The target is a bacterial nucleotidyltransferase, or possibly one domain of it. A nanobody meets it on a mostly helical surface, where a stretch near the N-terminus lies alongside the C-terminal helix.

Target: MSTEVRWHYRFRNFSRAYTLLREALEREVAELNELEREGVIQRFEYTFELAWLTLKDRLEYDGVVLATVTPRNVIREAFAAKLITDGAAWTDMLTDRNLMSHTYDFARFETVIENIRNRYLALLDDLYQRFGLEALE

Starting nanobody: QVQLVESGGGLVQAGGSLRLSCAASGSISDLDPAGWYRQAPGKQRELVAAILLFGFTYYADSVKGRFTISRDNAKNTVYLQMNSLKPGDTAVYYCNLKILTEDSAESYWGQGTQVTVSS

Predicted structure:
Amino acid sequence: MSTEVRWHYRFRNFSRAYTLLREALEREVAELNELEREGVIQRFEYTFELAWLTLKDRLEYDGVVLATVTPRNVIREAFAAKLITDGAAWTDMLTDRNLMSHTYDFARFETVIENIRNRYLALLDDLYQRFGLEALE
Amino acid sequence: QVQLVESGGGLVQAGGSLRLSCAASGSISDLDPAGWYRQAPGKQRELVAAILLFGFTYYADSVKGRFTISRDNAKNTVYLQMNSLKPGDTAVYYCNLKILTEDSAESYWGQGTQVTVSS
Repeated sequence: MSTEVRWHYRFRNFSRAYTLLREALEREVAELNELEREGVIQRFEYTFELAWLTLKDRLEYDGVVLATVTPRNVIREAFAAKLITDGAAWTDMLTDRNLMSHTYDFARFETVIENIRNRYLALLDDLYQRFGLEALE
Repeated sequence: QVQLVESGGGLVQAGGSLRLSCAASGSISDLDPAGWYRQAPGKQRELVAAILLFGFTYYADSVKGRFTISRDNAKNTVYLQMNSLKPGDTAVYYCNLKILTEDSAESYWGQGTQVTVSS
């Protein structure tokens, strides 16, 4: 499998996860029970995982050699390569994803879901649009 | 497999309109991205318009405000409404879909439909 095919395949998986996350966010957080809120968080975690891996695969396709393969380093390199524009917001998104992976604080779930809706979804929208257009060829 | 059938091309006077259709056959119900390309004689193929999910669209600068891409998921069909046509829009128009398989991303193209805009 070529590196060109790899980032396209990764991006299609991201797109599927992103679609499910957007659908889960159509309802207000106050309308969601605790299980549904966990579902939104799980969809966000999965979508974010695929987002940074798509950036990784694209950087490698572009010939960037990654000294370390971590979400933080890939976000930094993607910003430097101008694949993303708001490195600070992407870093905040990584921080919130990491907090949600290891917490049982349900009050924090509501706050993170609002941050996803109001801040992070736009970052994922931008990635989707950019790479969706580039996947056409 | 997947077949794309383009229709709606033809000869039209400048200032006129045409609507191109691209019907996809097969089990592809959530097509994203889908696009329309055109190629004029002696020129390279160019992306004219694309449609993604959630209302996201793209248009080449040369067609903004005149062309509209849309999709009917129930019919597995992508449309290109072309208004205020100019002689420079004369080209073969191609529908394009990118389909992901387990080992590849496959690009599907229609056979093309000729659009000719006369003065």

All structures and binding effects here are computer predictions, with nothing measured. Numbering runs sequentially along each chain rather than following an antibody scheme. Mutations are always in the nanobody, and their contact partners belong to the target. Each mutant is compared with the baseline, the best design so far.

## Mutant 1: G35A and Y58R

Gly35 in CDR1 grazes the target's Leu136, and Tyr58 in CDR2 rests against Leu133. In the model, the pair appears to be neutral, so the baseline stays. Ala35 reaches Leu136 and Arg58 still meets Leu133, suggesting that arginine's hydrocarbon stem can stand in for the ring.

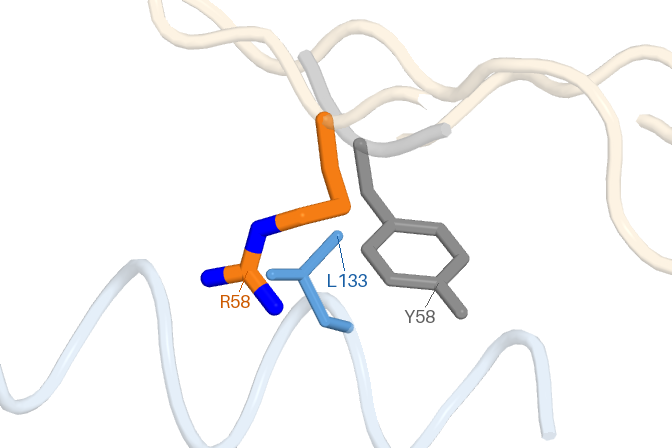
Y58R beside Leu133, with the old side chain gray, the new one orange and target residues blue. Here and below, any dashes link polar atoms that lie close in one sampled model; the text follows the consensus of the predictions, so the two can differ.

## Mutant 2: L52S and F56Q

In CDR2, Leu52 covers Tyr128, Gly132 and Leu133, while Phe56 lies against Asp125, Tyr128 and Gln129. For this mutant, predicted affinity declines sharply. No reliable pose emerges, plausibly because two polar replacements strip away the hydrophobic cover around Tyr128.

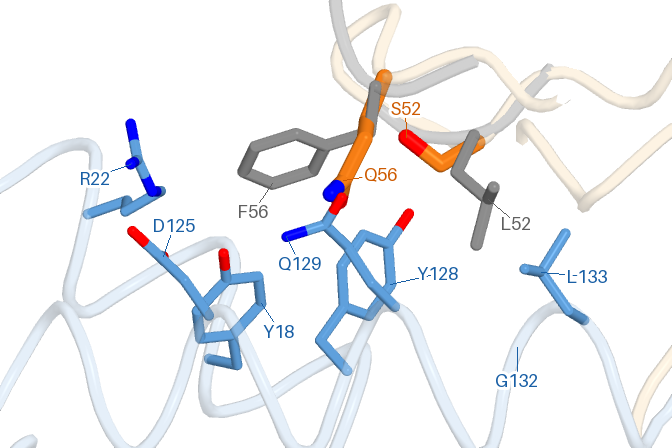
L52S and F56Q laid onto the baseline pose, near Tyr128, Gln129 and Leu133.

## Mutant 3: L53A and A105I

Leu53 in CDR2 touches Thr19 and Tyr128, with a backbone hydrogen bond to the latter. Ala105 in CDR3 contacts His8. On this prediction, binding would be no different. Ala53 loses Thr19 but keeps both links to Tyr128, while Ile105 adds Val5, so losses and gains may cancel.

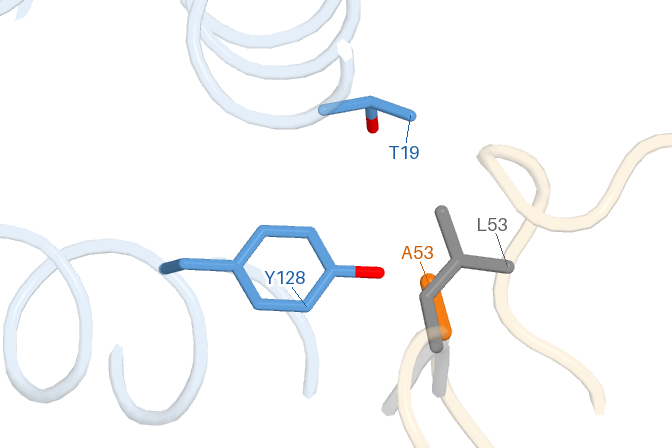
L53A with Thr19 and Tyr128.

## Mutant 4: P33L and K98V

Pro33 in CDR1 sits on Leu136, and Lys98 in CDR3 hydrogen-bonds to the Ala135 backbone. The modelled complex seems just as tightly bound, though the pose shifts. Leu33 spreads across Gly132, Ala135 and Leu136, and Val98 trades the hydrogen bond for contact with Leu136. The added packing may offset that loss.

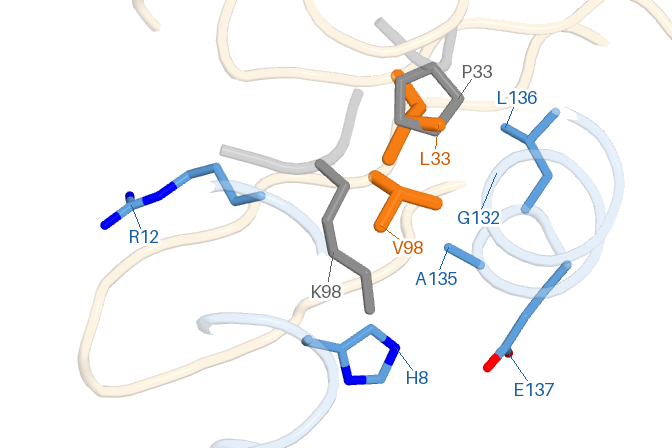
P33L and K98V near Gly132, Ala135 and Leu136.

## Mutant 5: D32E and L52H

Asp32 in CDR1 hydrogen-bonds to Tyr128, which Leu52 also covers. In the calculation, these mutations appear to compromise binding severely, leaving no dependable pose. A longer acid may miss its partner, or polar histidine may suit leucine's greasy spot poorly.

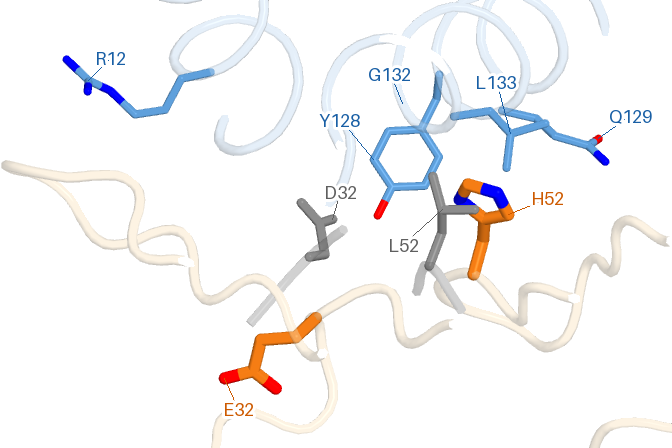
D32E and L52H near Arg12, Tyr128 and Leu133.

## Mutant 6: D32P and L100P

Prolines replace Asp32, which bonds to Tyr128, and CDR3's Leu100, which leans on Arg12. Predicted affinity holds steady. Neither proline keeps a stable contact, but the nanobody's Leu52 picks up Gln129 and its Lys98 reaches Leu136, perhaps compensating.

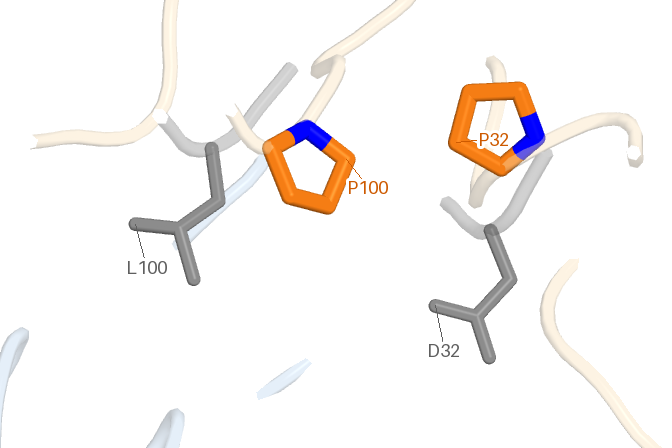
D32P and L100P, with the old binder laid onto the new pose and no target residue close enough to draw.

## Mutant 7: K98R and E102P

Lys98 bonds to the Ala135 backbone, while Glu102 in CDR3 only brushes Tyr9. On this prediction, the pair would make binding stronger, and it becomes the baseline. Arg98 keeps the bond and also reaches His8, and the nanobody's Asn96 gains a hydrogen bond to the Glu137 backbone. Pro102 makes little contact. Arginine's reach or a stiffer loop could be responsible.

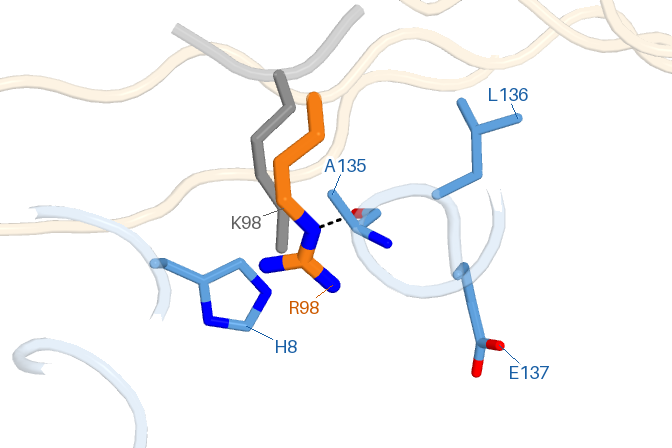
K98R among His8, Ala135, Leu136 and Glu137.

## Mutant 8: L52I and L53F

Leu52 spans Tyr128, Gly132 and Leu133, and Leu53 now contacts just Tyr128. The modelled complex seems just as tightly bound, so neither mutation is kept. Ile52 preserves leucine's contacts, as a similar hydrophobe might. Phe53 reaches Phe11, Arg12 and Ser15, but the nanobody's Phe54 leaves Tyr18 and Thr19 and its Asp32 loses Tyr128, possibly erasing the gain.

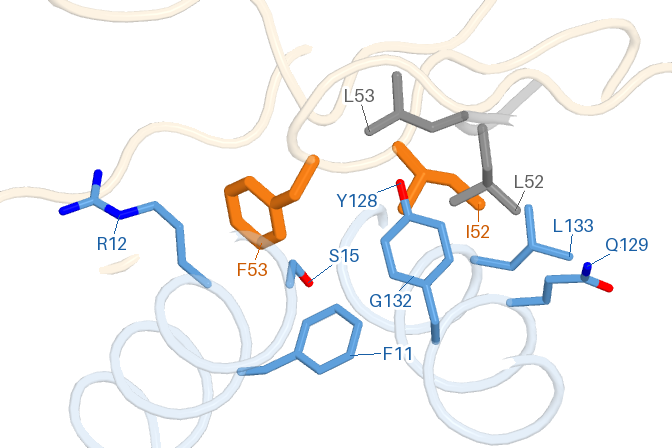
L52I and L53F near Phe11, Arg12, Ser15 and Tyr128.

## Mutant 9: P33L and L53R

Pro33 touches Gly132 and Leu136, while Leu53 holds Tyr128 through packing and a backbone bond. In the model, these mutations appear to boost binding, and both carry forward. Leu33 stays on Leu136, and Arg53 keeps leucine's contacts. The new contacts arise in CDR3, where Leu100 and the Thr101 backbone engage the target's Arg16, so the benefit may be indirect.

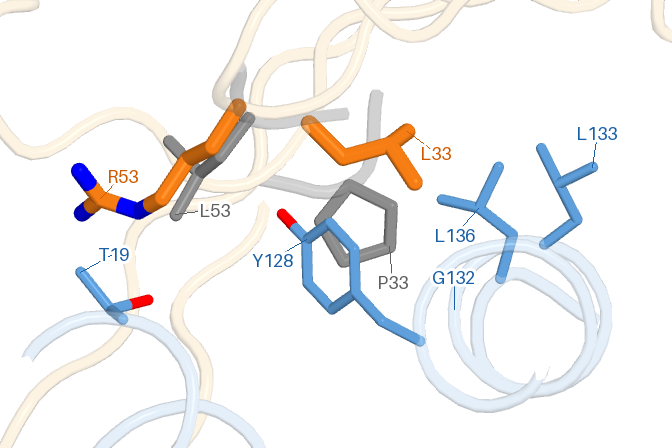
P33L and L53R near Thr19, Tyr128 and Leu136.

## Mutant 10: N96R and P102Y

In CDR3, Asn96 skims Leu136, and the Pro102 backbone bonds to Arg16. Predicted affinity improves, making this the baseline. Arg96 lies against Leu136 and hydrogen-bonds to its backbone, a good fit for a long donor at a helix end. Tyr102 keeps the Arg16 bond and the nanobody's Ser104 adds another, while its Asp32 regains Tyr128 and its Arg53 reaches Thr19. Either mutation could contribute.

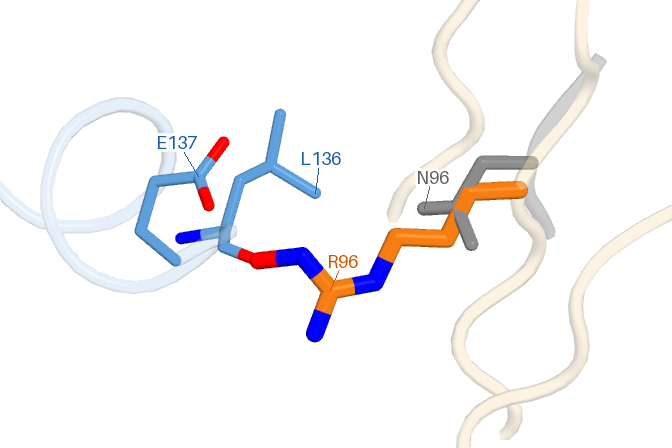
N96R beside Leu136 and Glu137.

## Mutant 11: R53W and R96Y

Arg53 bridges Thr19 and Tyr128, and Arg96 grips Leu136. On this prediction, the two aromatics would make binding much weaker. Trp53 keeps its backbone bond but no longer lies against Tyr128, and Tyr96 touches Leu136 without bonding to it. Rigid rings probably cannot copy arginine's flexible stem and donor tip.

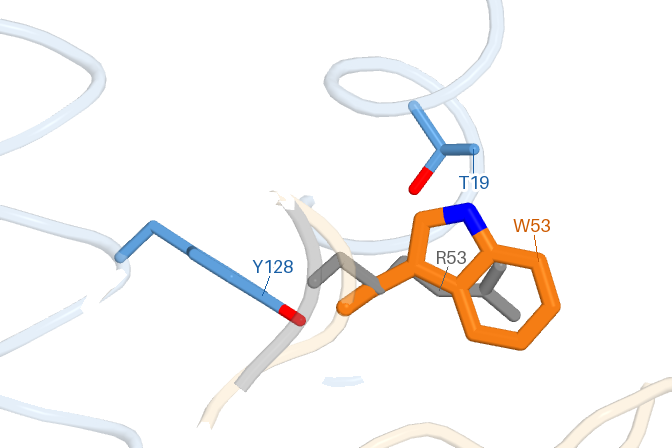
R53W with Thr19 and Tyr128.

## Mutant 12: D32E and T101V

Asp32 now bonds to Tyr128 through both side chain and backbone, and the backbone of CDR3's Thr101 bonds to Arg16. The modelled complex seems more loosely bound. Glu32 only grazes Ser15 and Tyr128, Val101 has no lasting contact, and the nanobody's Leu100 and Ser104 lose Arg16. Even conservative swaps seem able to upset this geometry.

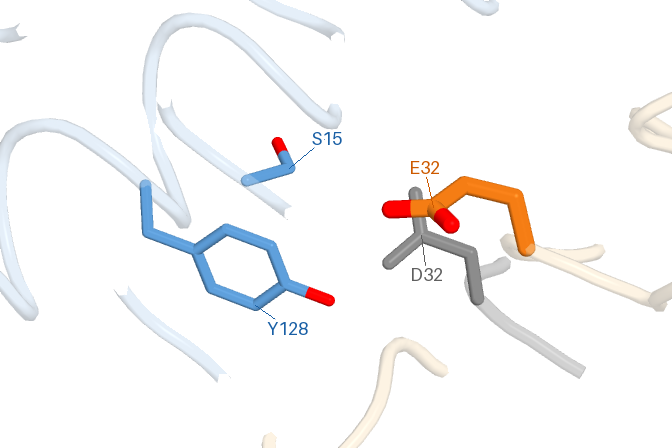
D32E near Ser15 and Tyr128.

## Mutant 13: D32P and F56L

Asp32 bonds to Tyr128, and Phe56 covers Asp125, Tyr128 and Gln129. In the calculation, the pair appears to compromise binding badly, with no trustworthy pose. Pro32 was tolerated in mutant 6, which casts suspicion on losing the Phe56 ring, although Asp32 may matter more in this baseline.

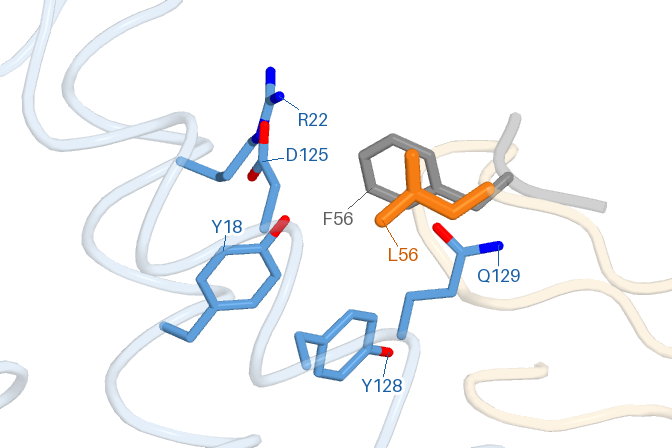
F56L near Asp125, Tyr128 and Gln129.

## Mutant 14: L100W and S104W

In CDR3, Leu100 lies against Arg12 and Arg16, and the Ser104 backbone bonds to Arg16. Predicted affinity declines. Trp100 shifts to Ser15 and Arg16, Trp104 only skims Arg12, and the nanobody's Thr101 also loses its Arg16 bond. The bulk probably displaces the loop.

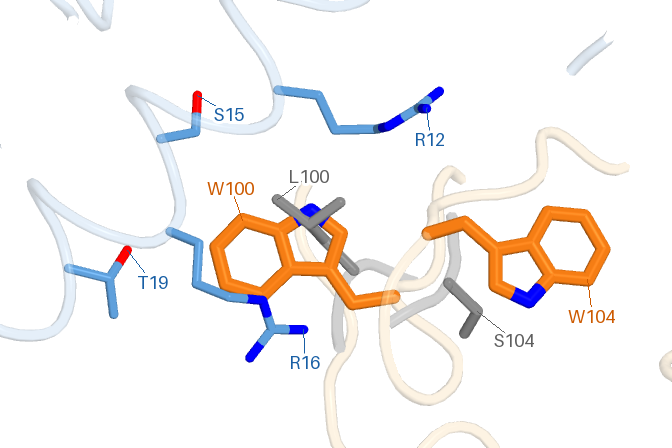
L100W and S104W near Arg12, Ser15 and Arg16.

## Mutant 15: R53A and R96N

Arg53 contacts Thr19 and Tyr128, while Arg96 bonds to Leu136. On this prediction, binding would be far weaker. Ala53 loses Thr19, Asn96 hardly reaches Leu136, and the nanobody's Asp32 lets go of Tyr128. Ala53 was tolerated in mutant 3, so the value of length here may depend on the surrounding design.

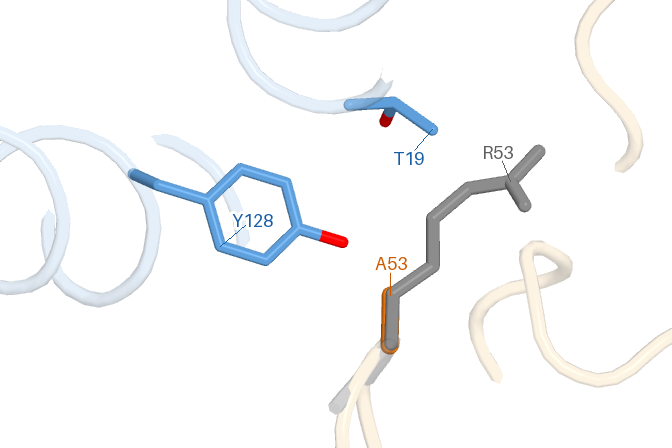
R53A with Thr19 and Tyr128.

## Mutant 16: R53K and S104G

Arg53 spans Thr19 and Tyr128, and Ser104 holds Arg16 through its backbone. The modelled complex seems more loosely bound. Lys53 misses Thr19, Gly104 drops the Arg16 bond, and the nanobody's Asp32 again loses Tyr128. Charge alone may not replace arginine, or glycine may loosen CDR3.

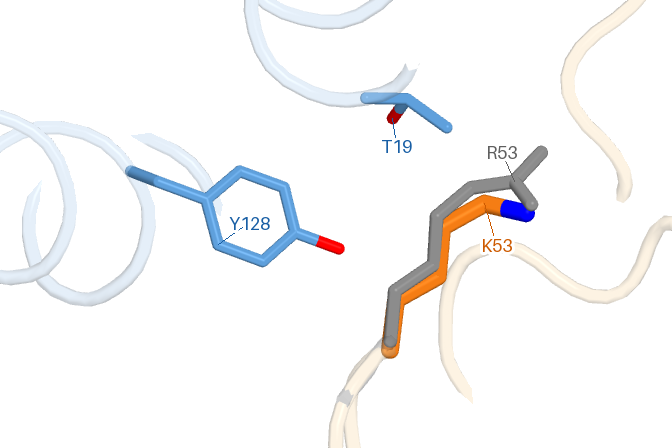
R53K with Thr19 and Tyr128.

## Mutant 17: D32Q and F54Y

Asp32 bonds to Tyr128, and Phe54 in CDR2 nestles against Tyr18, Thr19 and Arg22. In the model, these mutations appear to compromise binding heavily, and no credible pose remains. Glutamine may disturb the Tyr128 bonds, or the added hydroxyl may crowd the ring's niche.

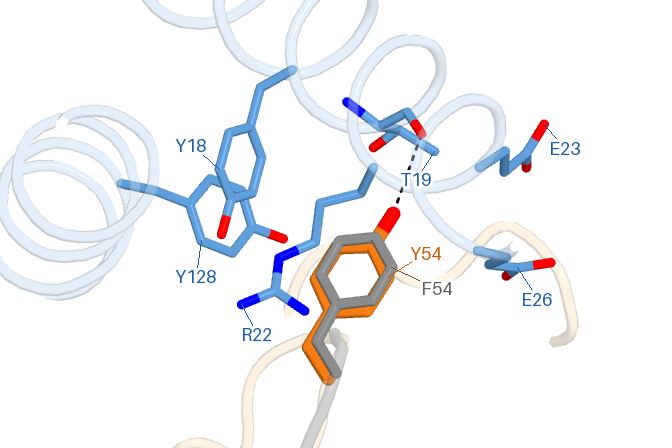
F54Y near Tyr18, Thr19 and Arg22.

## Mutant 18: R96N and L100F

Arg96 bonds to Leu136, and Leu100 rests on Arg12 and Arg16. Predicted affinity declines. Asn96 again falls short of Leu136, while Phe100 moves to Phe11 and Arg12, and the nanobody's Tyr102 and Ser104 lose their Arg16 bonds. CDR3 probably loses grip at both sites.

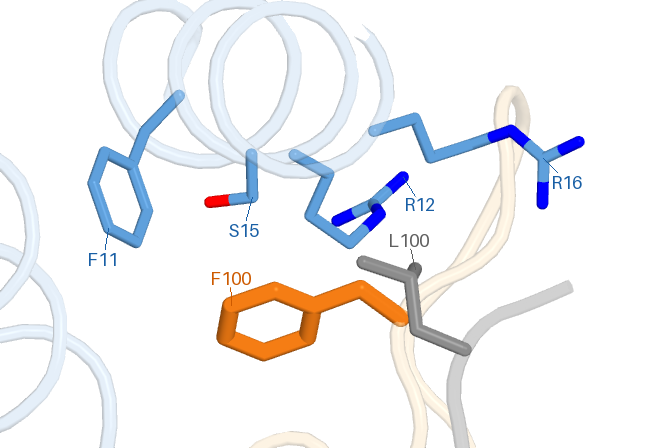
L100F among Phe11, Arg12, Ser15 and Arg16.

## What the predictions favor

The best design is mutant 10, carrying P33L, L53R, N96R, K98R and E102Y. It has a confidently modelled interface and is predicted to bind far better than the start.

Final nanobody: QVQLVESGGGLVQAGGSLRLSCAASGSISDLDLAGWYRQAPGKQRELVAAILRFGFTYYADSVKGRFTISRDNAKNTVYLQMNSLKPGDTAVYYCRLRILTYDSAESYWGQGTQVTVSS

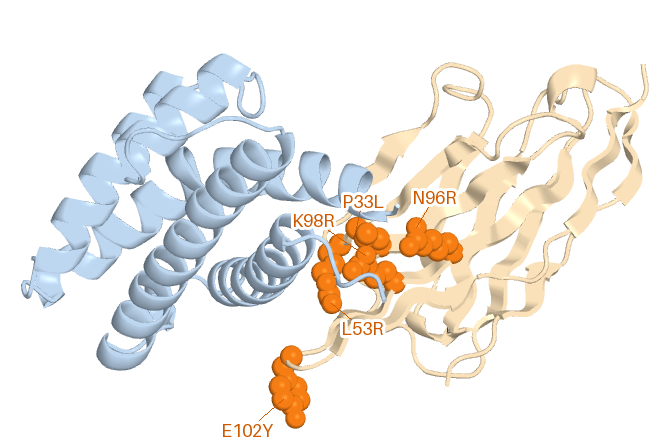
The final complex, with the target pale blue, the nanobody pale orange and side chains that differ from the start as orange spheres.

Because mutations came in pairs, individual roles remain inferences. The predictions favor a hydrophobic CDR2, with leucine or isoleucine at 52 and phenylalanine at 56 around the target's Tyr128, and phenylalanine at 54 against Tyr18, Thr19 and Arg22. They also favor Asp32 bonding to Tyr128 and Arg53 bridging it to Thr19.

At the target's C-terminus, the models prefer a nonpolar residue at 33 and a long donor, Arg96, for the Leu136 backbone. Arg98 arrived with a predicted gain but ends up near the like-charged target Arg12, so its role is less certain. CDR3 does best with a modest leucine at 100 and the backbones of 101, 102 and 104 bonded to the target's Arg16.

The changes to avoid, on these predictions, are polar residues at 52, loss of the ring at 56, large aromatics at 100 and 104, and, once this network is in place, replacements for Asp32, Arg53 or Arg96.